# Residue replacements in a nanobody designed against a DUF1508 protein

The target was a DUF1508 domain-containing protein from Metamycoplasmataceae.

Target sequence: MAKWFYRLRGSNTTGKNAKSFPCGSAYQYDKAMEIAKEVIDKKQYKEVQIERIQIIKIVRNEGDKGGDKNY

Starting nanobody, numbered sequentially along the chain: QVQLVESGGGLVQAGDSLRLSCAASGRTSSSFVYAWFRQAPGKEREFVAAIRGSSGSTYYADSVRGRFTISKDNAKNTVNLRMNSLKSEDTAIYYCAANNIVDIEDAAPSEMYDYWGQGTQVTVSS

Computed backbone of the complex, before any changes:
């Protein structure tokens, strides 16, 4: 069964070319919000996006038999 | 925004001890969890141990519990892995990883980490 997780990305810029950076991960939404609030309260970034991610397929080259076994 | 550089790998005999270090720099935070993963030839990357920088809370894979100790020097911003009673099965490339993760119990899956070092080789000969 594919497992959802949340990834947080912080940004200090806005607009069409704004850059964001990874700033956390969590399996539960309330934990993702905890990270987001911490990042905003500590002024690490001006805004935080919370993405919900499900890896639906991993395709590997034939030579990589020992890569990550995660979903 | 975060750089991790591993060091301390090498060739040792079974039963020996070895200490790995991971230097963290850039936009780190006290809320970060730091972890060691390892990957042996022909095998999948596996979790070894994790530590939360702020609290010192730790989490270990069963295969290393009691033999390996993860620690963090907050002044130097380095994460260390003391590996005792090394076995040939511990032969692998060891990777340092980091991210802000609320619960240390969620720190074992590699998908939780956005920042990775390049790895350091540990070889245990019998």
């Amino acid at each position: 069964m594919a497992k959802w997780f949340y990834r947080l990305r912080g940004s200090n810029t806005t607009g069409k070319n704004a850059k964001s950076f990874p700033c956390g991960s969590a399996y539960q939404y309330d934990k993702a919000m905890e990270i987001a609030k911490e990042v905003i309260d500590k002024k690490q970034y001006k805004e935080v996006q919370i993405e919900r991610i499900q890896i639906i397929k991993i395709v590997r080259n034939e030579g990589d038999k020992g890569g990550d076994k995660n979903y | 925004q975060v750089q991790l550089v591993e060091s301390g790998g090498g060739l040792v005999q079974a039963g020996d001890s070895l200490r790995l270090s991971c230097a963290a720099s850039g936009r780190t935070s006290s809320s970060f969890v730091y972890a060691w993963f390892r990957q042996a030839p022909g095998k999948e990357r596996e979790f070894v141990a994790a530590i939360r920088g702020s609290s010192g809370s730790t989490y270990y894979a069963d295969s290393v519990r009691g033999r390996f100790t993860i620690s963090k020097d907050n002044a130097k911003n380095t994460v260390n892995l003391r590996m005792n009673s090394l076995k040939s099965e511990d032969t692998a490339i060891y990777y340092c990883a980091a991210n802000n993760i609320v619960d240390i119990e969620d720190a074992a899956p590699s998908e939780m980490y956005d920042y990775w070092g390049q790895g350091t080789q540990v070889t245990v000969s019998s």

All structures and binding effects here are model predictions, and experiments might show something different.

Round 1. Changing proline 109 to histidine, in the binder's CDR3 loop, gave a better predicted binder. Both residues rested against Tyr27 in a target loop, but with histidine present, binder Met112 also reached target Phe5. The imidazole ring may have suited its aromatic neighbor, or removing proline may have let CDR3 settle more closely. This variant became the current lead.

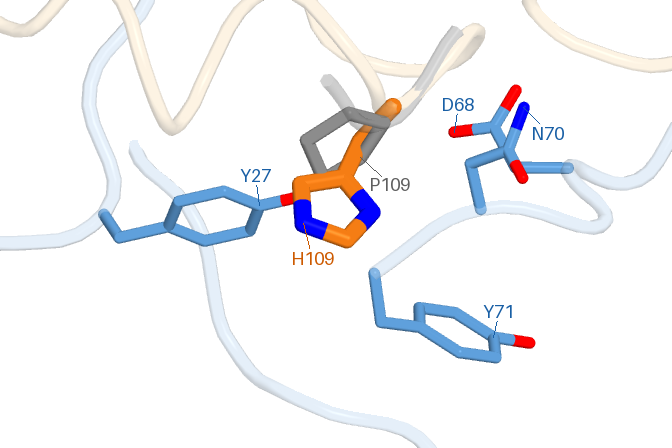
Proline 109 to histidine near target Tyr27, with the old side chain gray, the new one orange and target residues blue. Here and below, any dashes link polar atoms that lie close in one sampled model; the text goes by what most predictions agree on, which may be fewer bonds.

Round 2. With tyrosine 113 to leucine, also in CDR3, the modelled interface improved. Neither side chain held a steady contact with the target, although the adjacent binder Asp114 gained a hydrogen bond to target Ser25. The benefit was probably indirect, perhaps through the shape of the loop. Leu113 joined His109 in the current lead.

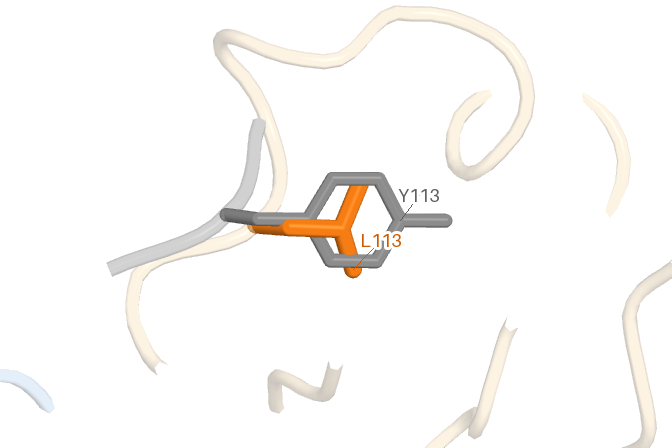
Tyrosine 113 to leucine, with no target residue close enough to be drawn.

Round 3. Threonine 28 to serine, in CDR1, left predicted binding about the same. Threonine had no lasting target contact, and serine only grazed target Gln44. Elsewhere, binder Glu44 and Asn100 gained hydrogen bonds to the target backbone, while binder Arg27 stopped leaning on target Tyr45. The replacement was not kept.

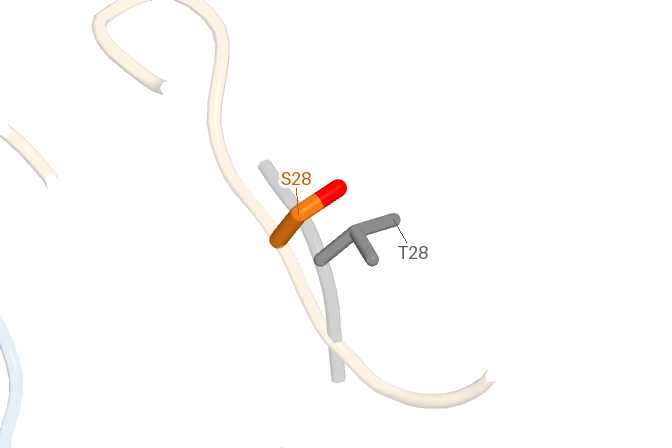
Threonine 28 to serine, with no target residue near enough to appear.

Round 4. Two CDR3 replacements, aspartate 106 to lysine and tyrosine 115 to threonine, were together expected to reduce affinity. Lys106 still lay against target Tyr27 despite the reversed charge. The shorter Thr115 lost tyrosine's packing and backbone hydrogen bond at target Pro22. The binder shifted, and its Asp114 let go of target Ser25. Losing the tyrosine was a plausible cause, but the replacements were not tested separately. Both were dropped.

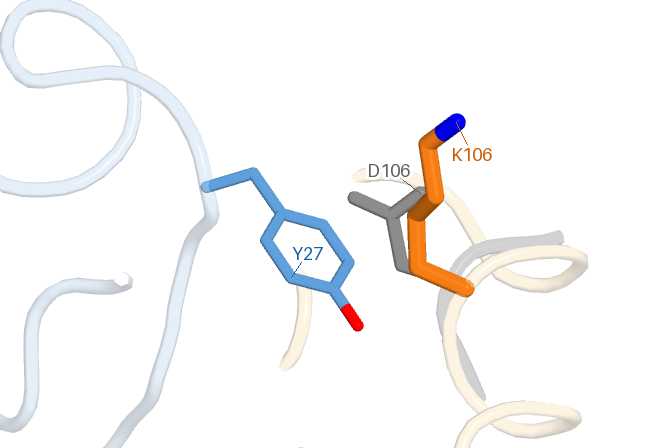
Aspartate 106 to lysine beside target Tyr27.

Round 5. The modelled interface deteriorated with aspartate 114 to phenylalanine in CDR3. The ring kept contact with target Pro22 but could not reproduce aspartate's hydrogen bond to target Ser25. Binder Tyr115 also stopped packing against Pro22, suggesting that the added bulk disturbed its neighbor. Asp114 stayed.

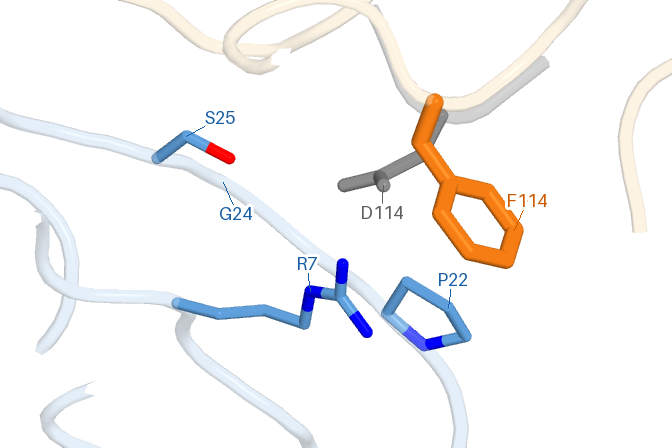
Aspartate 114 to phenylalanine among target Arg7, Pro22, Gly24 and Ser25.

Round 6. Replacing serine 30 with threonine in CDR1 made no real difference to predicted affinity. Each only brushed Lys42 on the target helix, so the extra methyl group apparently had little to press against. The current lead was unchanged.

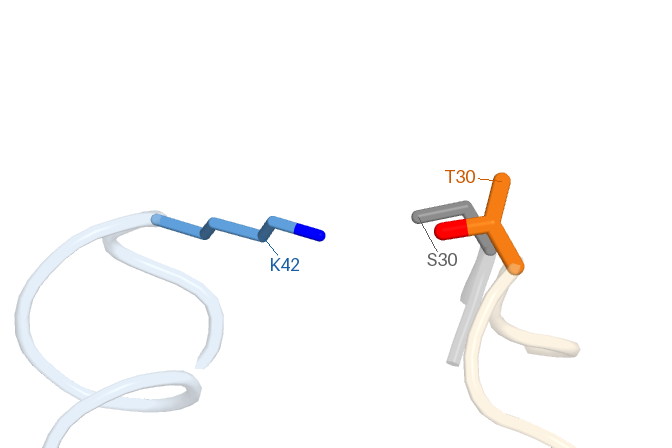
Serine 30 to threonine near target Lys42.

Round 7. Aspartate 103 to serine, in CDR3, produced a poorer predicted binder. Aspartate had formed a salt bridge with Lys31 on the target helix, whereas the short, neutral serine made no steady contact. The pose moved, and a new salt bridge from binder framework Glu44 to target Arg60 evidently did not compensate. Contact with Lys31 seemed to help position the loop, and Asp103 was retained.

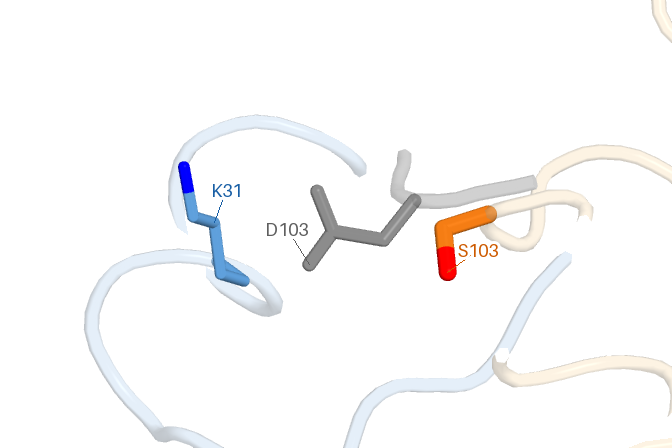
Aspartate 103 to serine beside target Lys31.

Round 8. When serine 30 was changed to glycine, the modelled interface held roughly steady. The faint contact with target Lys42 disappeared at no evident cost. Together with round 6, this suggested that the side chain contributed little in this design. Serine remained.

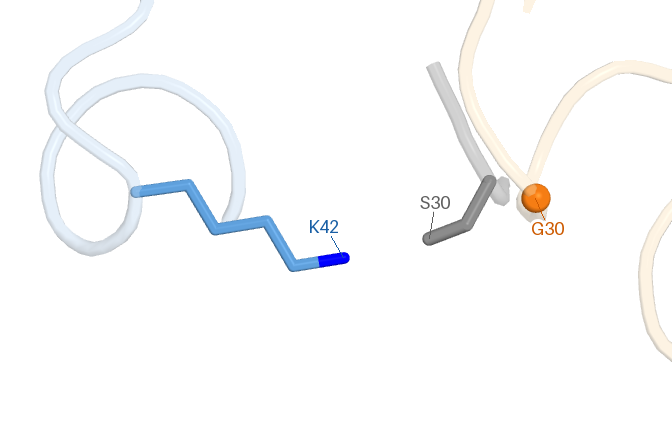
Serine 30 to glycine near target Lys42.

Round 9. Asparagine 99 to leucine and isoleucine 101 to proline, both in CDR3, gave a far poorer predicted binder. Asn99 had fitted against a target strand, hydrogen bonding to the Gly24 backbone and to Ser25, while Ile101 had only skimmed Ser25. The variant could not be placed reliably, so its contacts were unknown. Leucine lacks a polar amide and proline restricts the backbone, so either could have been responsible. Neither was kept.

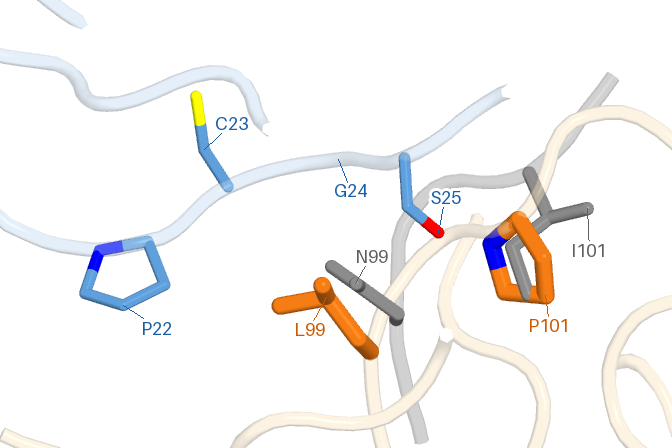
Asparagine 99 to leucine and isoleucine 101 to proline by target Pro22, Cys23, Gly24 and Ser25.

Round 10. Combining asparagine 99 to arginine with aspartate 114 to leucine was expected to reduce affinity sharply. Again, no dependable binding arrangement emerged. Both original binder residues had hydrogen bonded to target Ser25. Arginine may have been too long for the site, and a leucine side chain cannot form such bonds, but this round could not separate their effects. The pair was discarded.

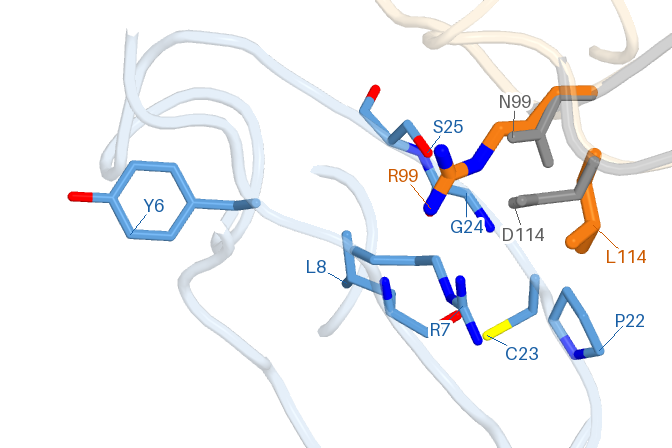
Asparagine 99 to arginine and aspartate 114 to leucine, laid onto the earlier design's pose, near target Arg7, Pro22, Gly24 and Ser25.

Round 11. Histidine 109 to tryptophan made the modelled interface deteriorate badly. Tryptophan packed against target Tyr27 just as histidine had, so the contacts did not explain the loss. The site may accommodate a compact ring more readily than a large fused one. His109 stayed.

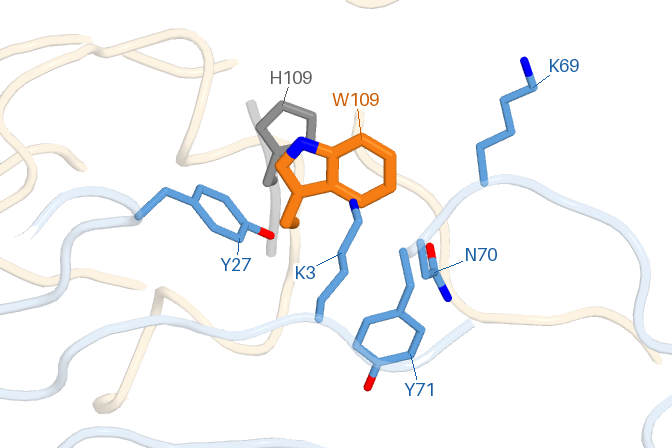
Histidine 109 to tryptophan near target Lys3, Tyr27, Lys69, Asn70 and Tyr71.

Round 12. A poorer predicted binder resulted from asparagine 100 to lysine in CDR3. Asparagine had paired backbone to backbone with target Ser25, touched Ile35 and hydrogen bonded to Glu38. Lysine preserved the first two interactions, formed a salt bridge with Glu38 and also reached target Cys23, Val39 and Gln44. These richer contacts did not account for the outcome, though confining a long, charged side chain between strand and helix may have been costly. Asn100 was retained.

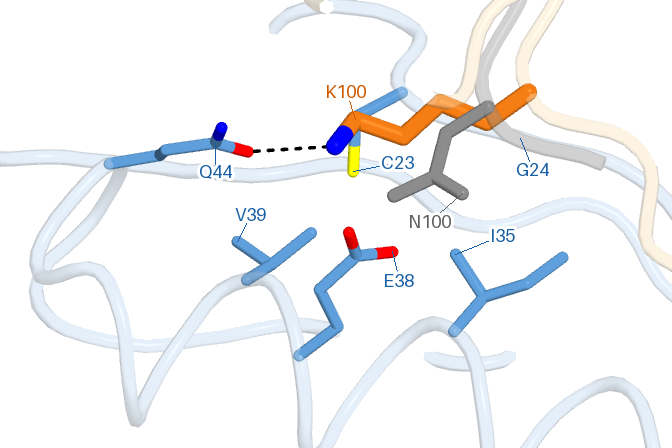
Asparagine 100 to lysine among target Cys23, Ile35, Glu38, Val39 and Gln44.

Round 13. Threonine 28 to serine and serine 31 to tryptophan, both in CDR1, were together expected to enhance affinity. Ser31 had offered only a hydrogen bond to target Glu38. Trp31 kept such a bond and spread across Glu34, Ile35 and Glu38 on the helix, while binder Ser29 and Ser30 also gained hydrogen bonds to Glu38. Binder Arg27 lost its contact with target Tyr45, and binder Asp114 its bond to Ser25. Because Ser28 barely met target Gln44 and had been neutral alone in round 3, tryptophan probably supplied the gain. Both entered the current lead.

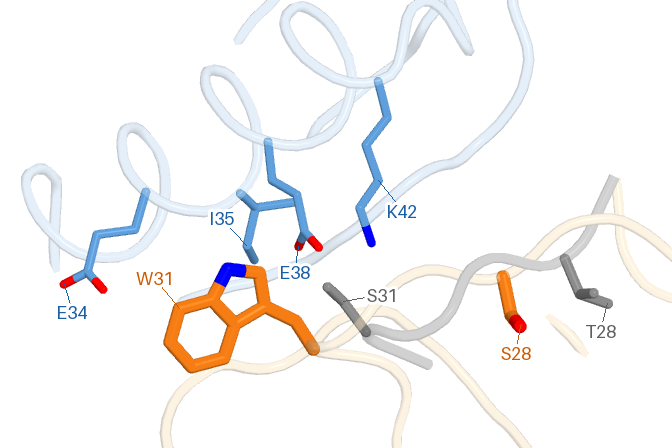
Serine 31 to tryptophan and threonine 28 to serine, with target Glu34, Ile35, Glu38 and Lys42.

Round 14. Valine 102 to isoleucine, in CDR3, yielded a much poorer predicted binder. Valine had nestled against Lys31 and Ile35 on the target helix, but isoleucine lay against the strand at Gly24 and Ser25. The pose shifted, and binder Ser29 and Ser30 lost their bonds to target Glu38. The fit was apparently too snug for even one extra carbon, and Val102 stayed.

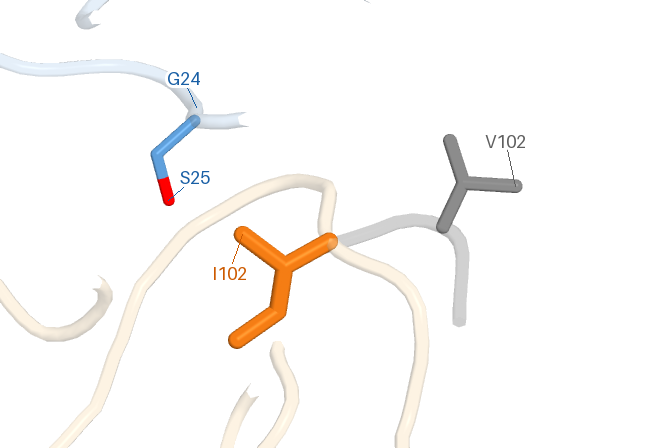
Valine 102 to isoleucine near target Gly24 and Ser25, with the old binder laid onto the new pose.

Round 15. Asparagine 99 to arginine, this time alone, was expected to reduce affinity severely. No trustworthy pose was found to take the place of asparagine's close fit against target Gly24 and Ser25. Arginine was therefore disruptive by itself and could have accounted for round 10. It was not adopted.

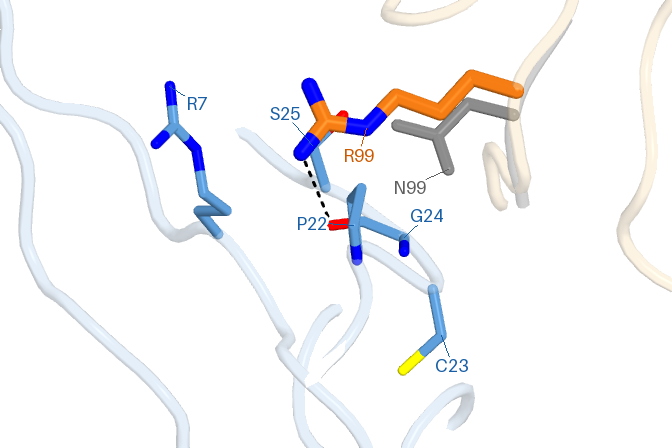
Asparagine 99 to arginine near target Arg7, Pro22, Cys23, Gly24 and Ser25.

Round 16. With asparagine 99 to glycine, the modelled interface deteriorated. Glycine made no steady target contact. Binder Asp114 picked up a bond to the target Gly24 backbone, but binder Ser29 lost its bond to Glu38 and Tyr115 its packing on Pro22. The penalty was milder than with arginine, suggesting that a gap was easier to tolerate than excess bulk. Asn99 remained.

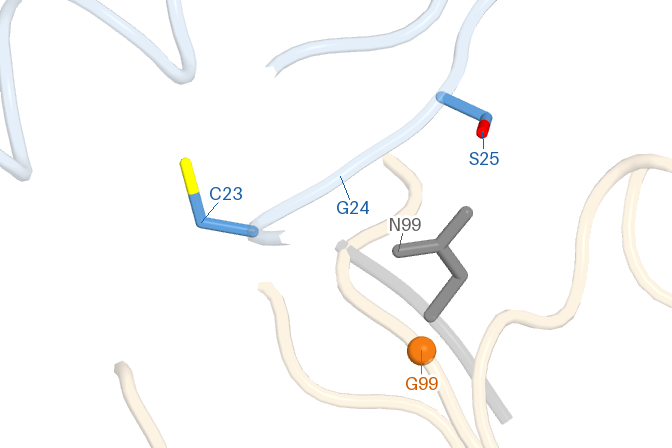
Asparagine 99 to glycine beside target Cys23, Gly24 and Ser25.

Round 17. Serine 29 to tyrosine with tryptophan 31 to tyrosine made a poorer predicted binder. Both new CDR1 side chains turned to target Gln44, Tyr29 by packing and Tyr31 by hydrogen bonding. Tryptophan's coverage of the helix was lost, as were the bonds from binder positions 29 and 30 to target Glu38. Leaving the helix probably caused the decline, although neither replacement could be singled out. Both were dropped.

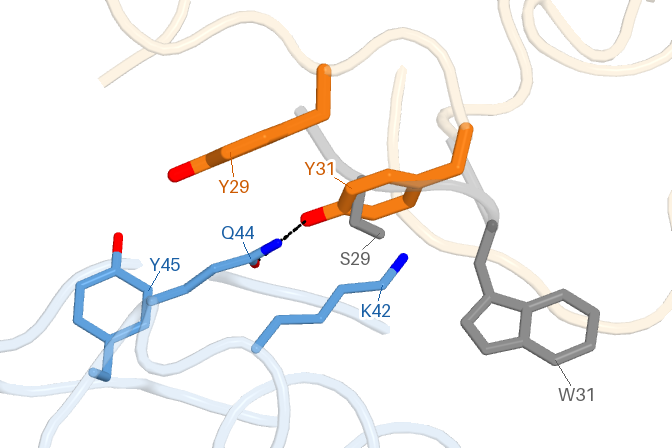
Serine 29 to tyrosine and tryptophan 31 to tyrosine near target Lys42, Gln44 and Tyr45, with the old binder laid onto the new pose.

Round 18. Arginine 27 to glutamine in CDR1 and aspartate 103 to glutamine in CDR3 left expected affinity essentially unchanged. Gln27 rested against target Gln44 instead of bonding to its backbone, and Gln103 packed against target Lys31 without a salt bridge. New contacts elsewhere, including a bond from binder Ser110 to target Asp68, may have compensated. Compared with round 7, this hinted that reaching Lys31 mattered more than carrying a charge. The current lead stood.

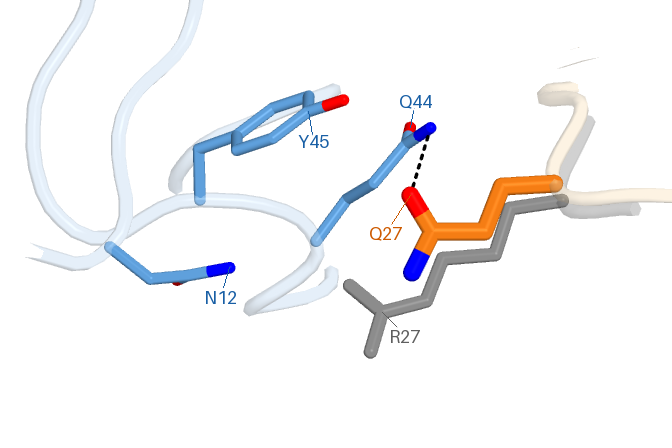
Arginine 27 to glutamine near target Asn12, Gln44 and Tyr45.

Round 19. After asparagine 99 to tyrosine and tyrosine 115 to isoleucine, the modelled interface deteriorated greatly. Tyr99 stretched along the target strand from Pro22 to Ser25, bonding to the Cys23 backbone in place of asparagine's partners. Ile115 lost tyrosine's hold on Pro22, and the binder moved. Both changes echoed earlier unfavorable rounds, so either could have contributed. Neither was carried forward.

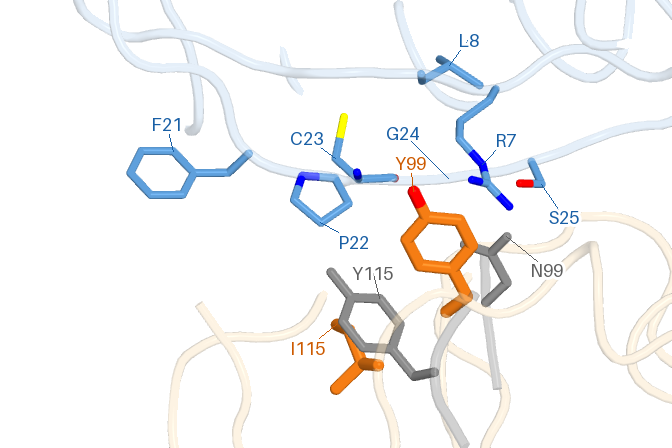
Asparagine 99 to tyrosine and tyrosine 115 to isoleucine near target Arg7, Phe21, Pro22, Cys23, Gly24 and Ser25.

The best design overall was the lead from round 13, carrying Ser28, Trp31, His109 and Leu113. It was a far better predicted binder than the starting nanobody, although its interface was modelled with only moderate confidence.

Final sequence: QVQLVESGGGLVQAGDSLRLSCAASGRSSSWFVYAWFRQAPGKEREFVAAIRGSSGSTYYADSVRGRFTISKDNAKNTVNLRMNSLKSEDTAIYYCAANNIVDIEDAAHSEMLDYWGQGTQVTVSS

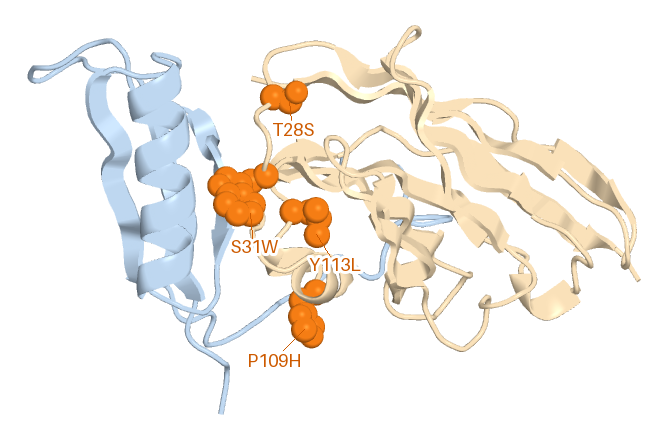
The final complex, with the target pale blue, the binder pale orange and the side chains that differ from the start as orange spheres.

The predictions favored a binder that engaged the target's Pro22 to Ser25 strand, the neighboring helix and Tyr27 together. Along the strand, they preferred compact polar side chains at binder Asn99, Asn100 and Asp114, with Tyr115 against target Pro22. On the helix, they favored a broad, hydrogen-bonding ring at binder Trp31, small serines bonding to target Glu38, a closely fitting Val102, and a residue at 103 able to reach target Lys31. Around target Tyr27 and Phe5, binder His109 and Met112 supplied packing, while the preferred Leu113 appeared to help indirectly.

The predictions disfavored every variant that replaced binder Asn99, as well as larger residues than the final ones at 100, 102, 109 and 114. Designs that removed Tyr115 or drew CDR1 away from the helix also fared worse, though those changes came in pairs. Additional contacts did not ensure better predicted binding, and the larger side chain that seemed to help most clearly, Trp31, covered more of the helix while preserving an existing hydrogen bond.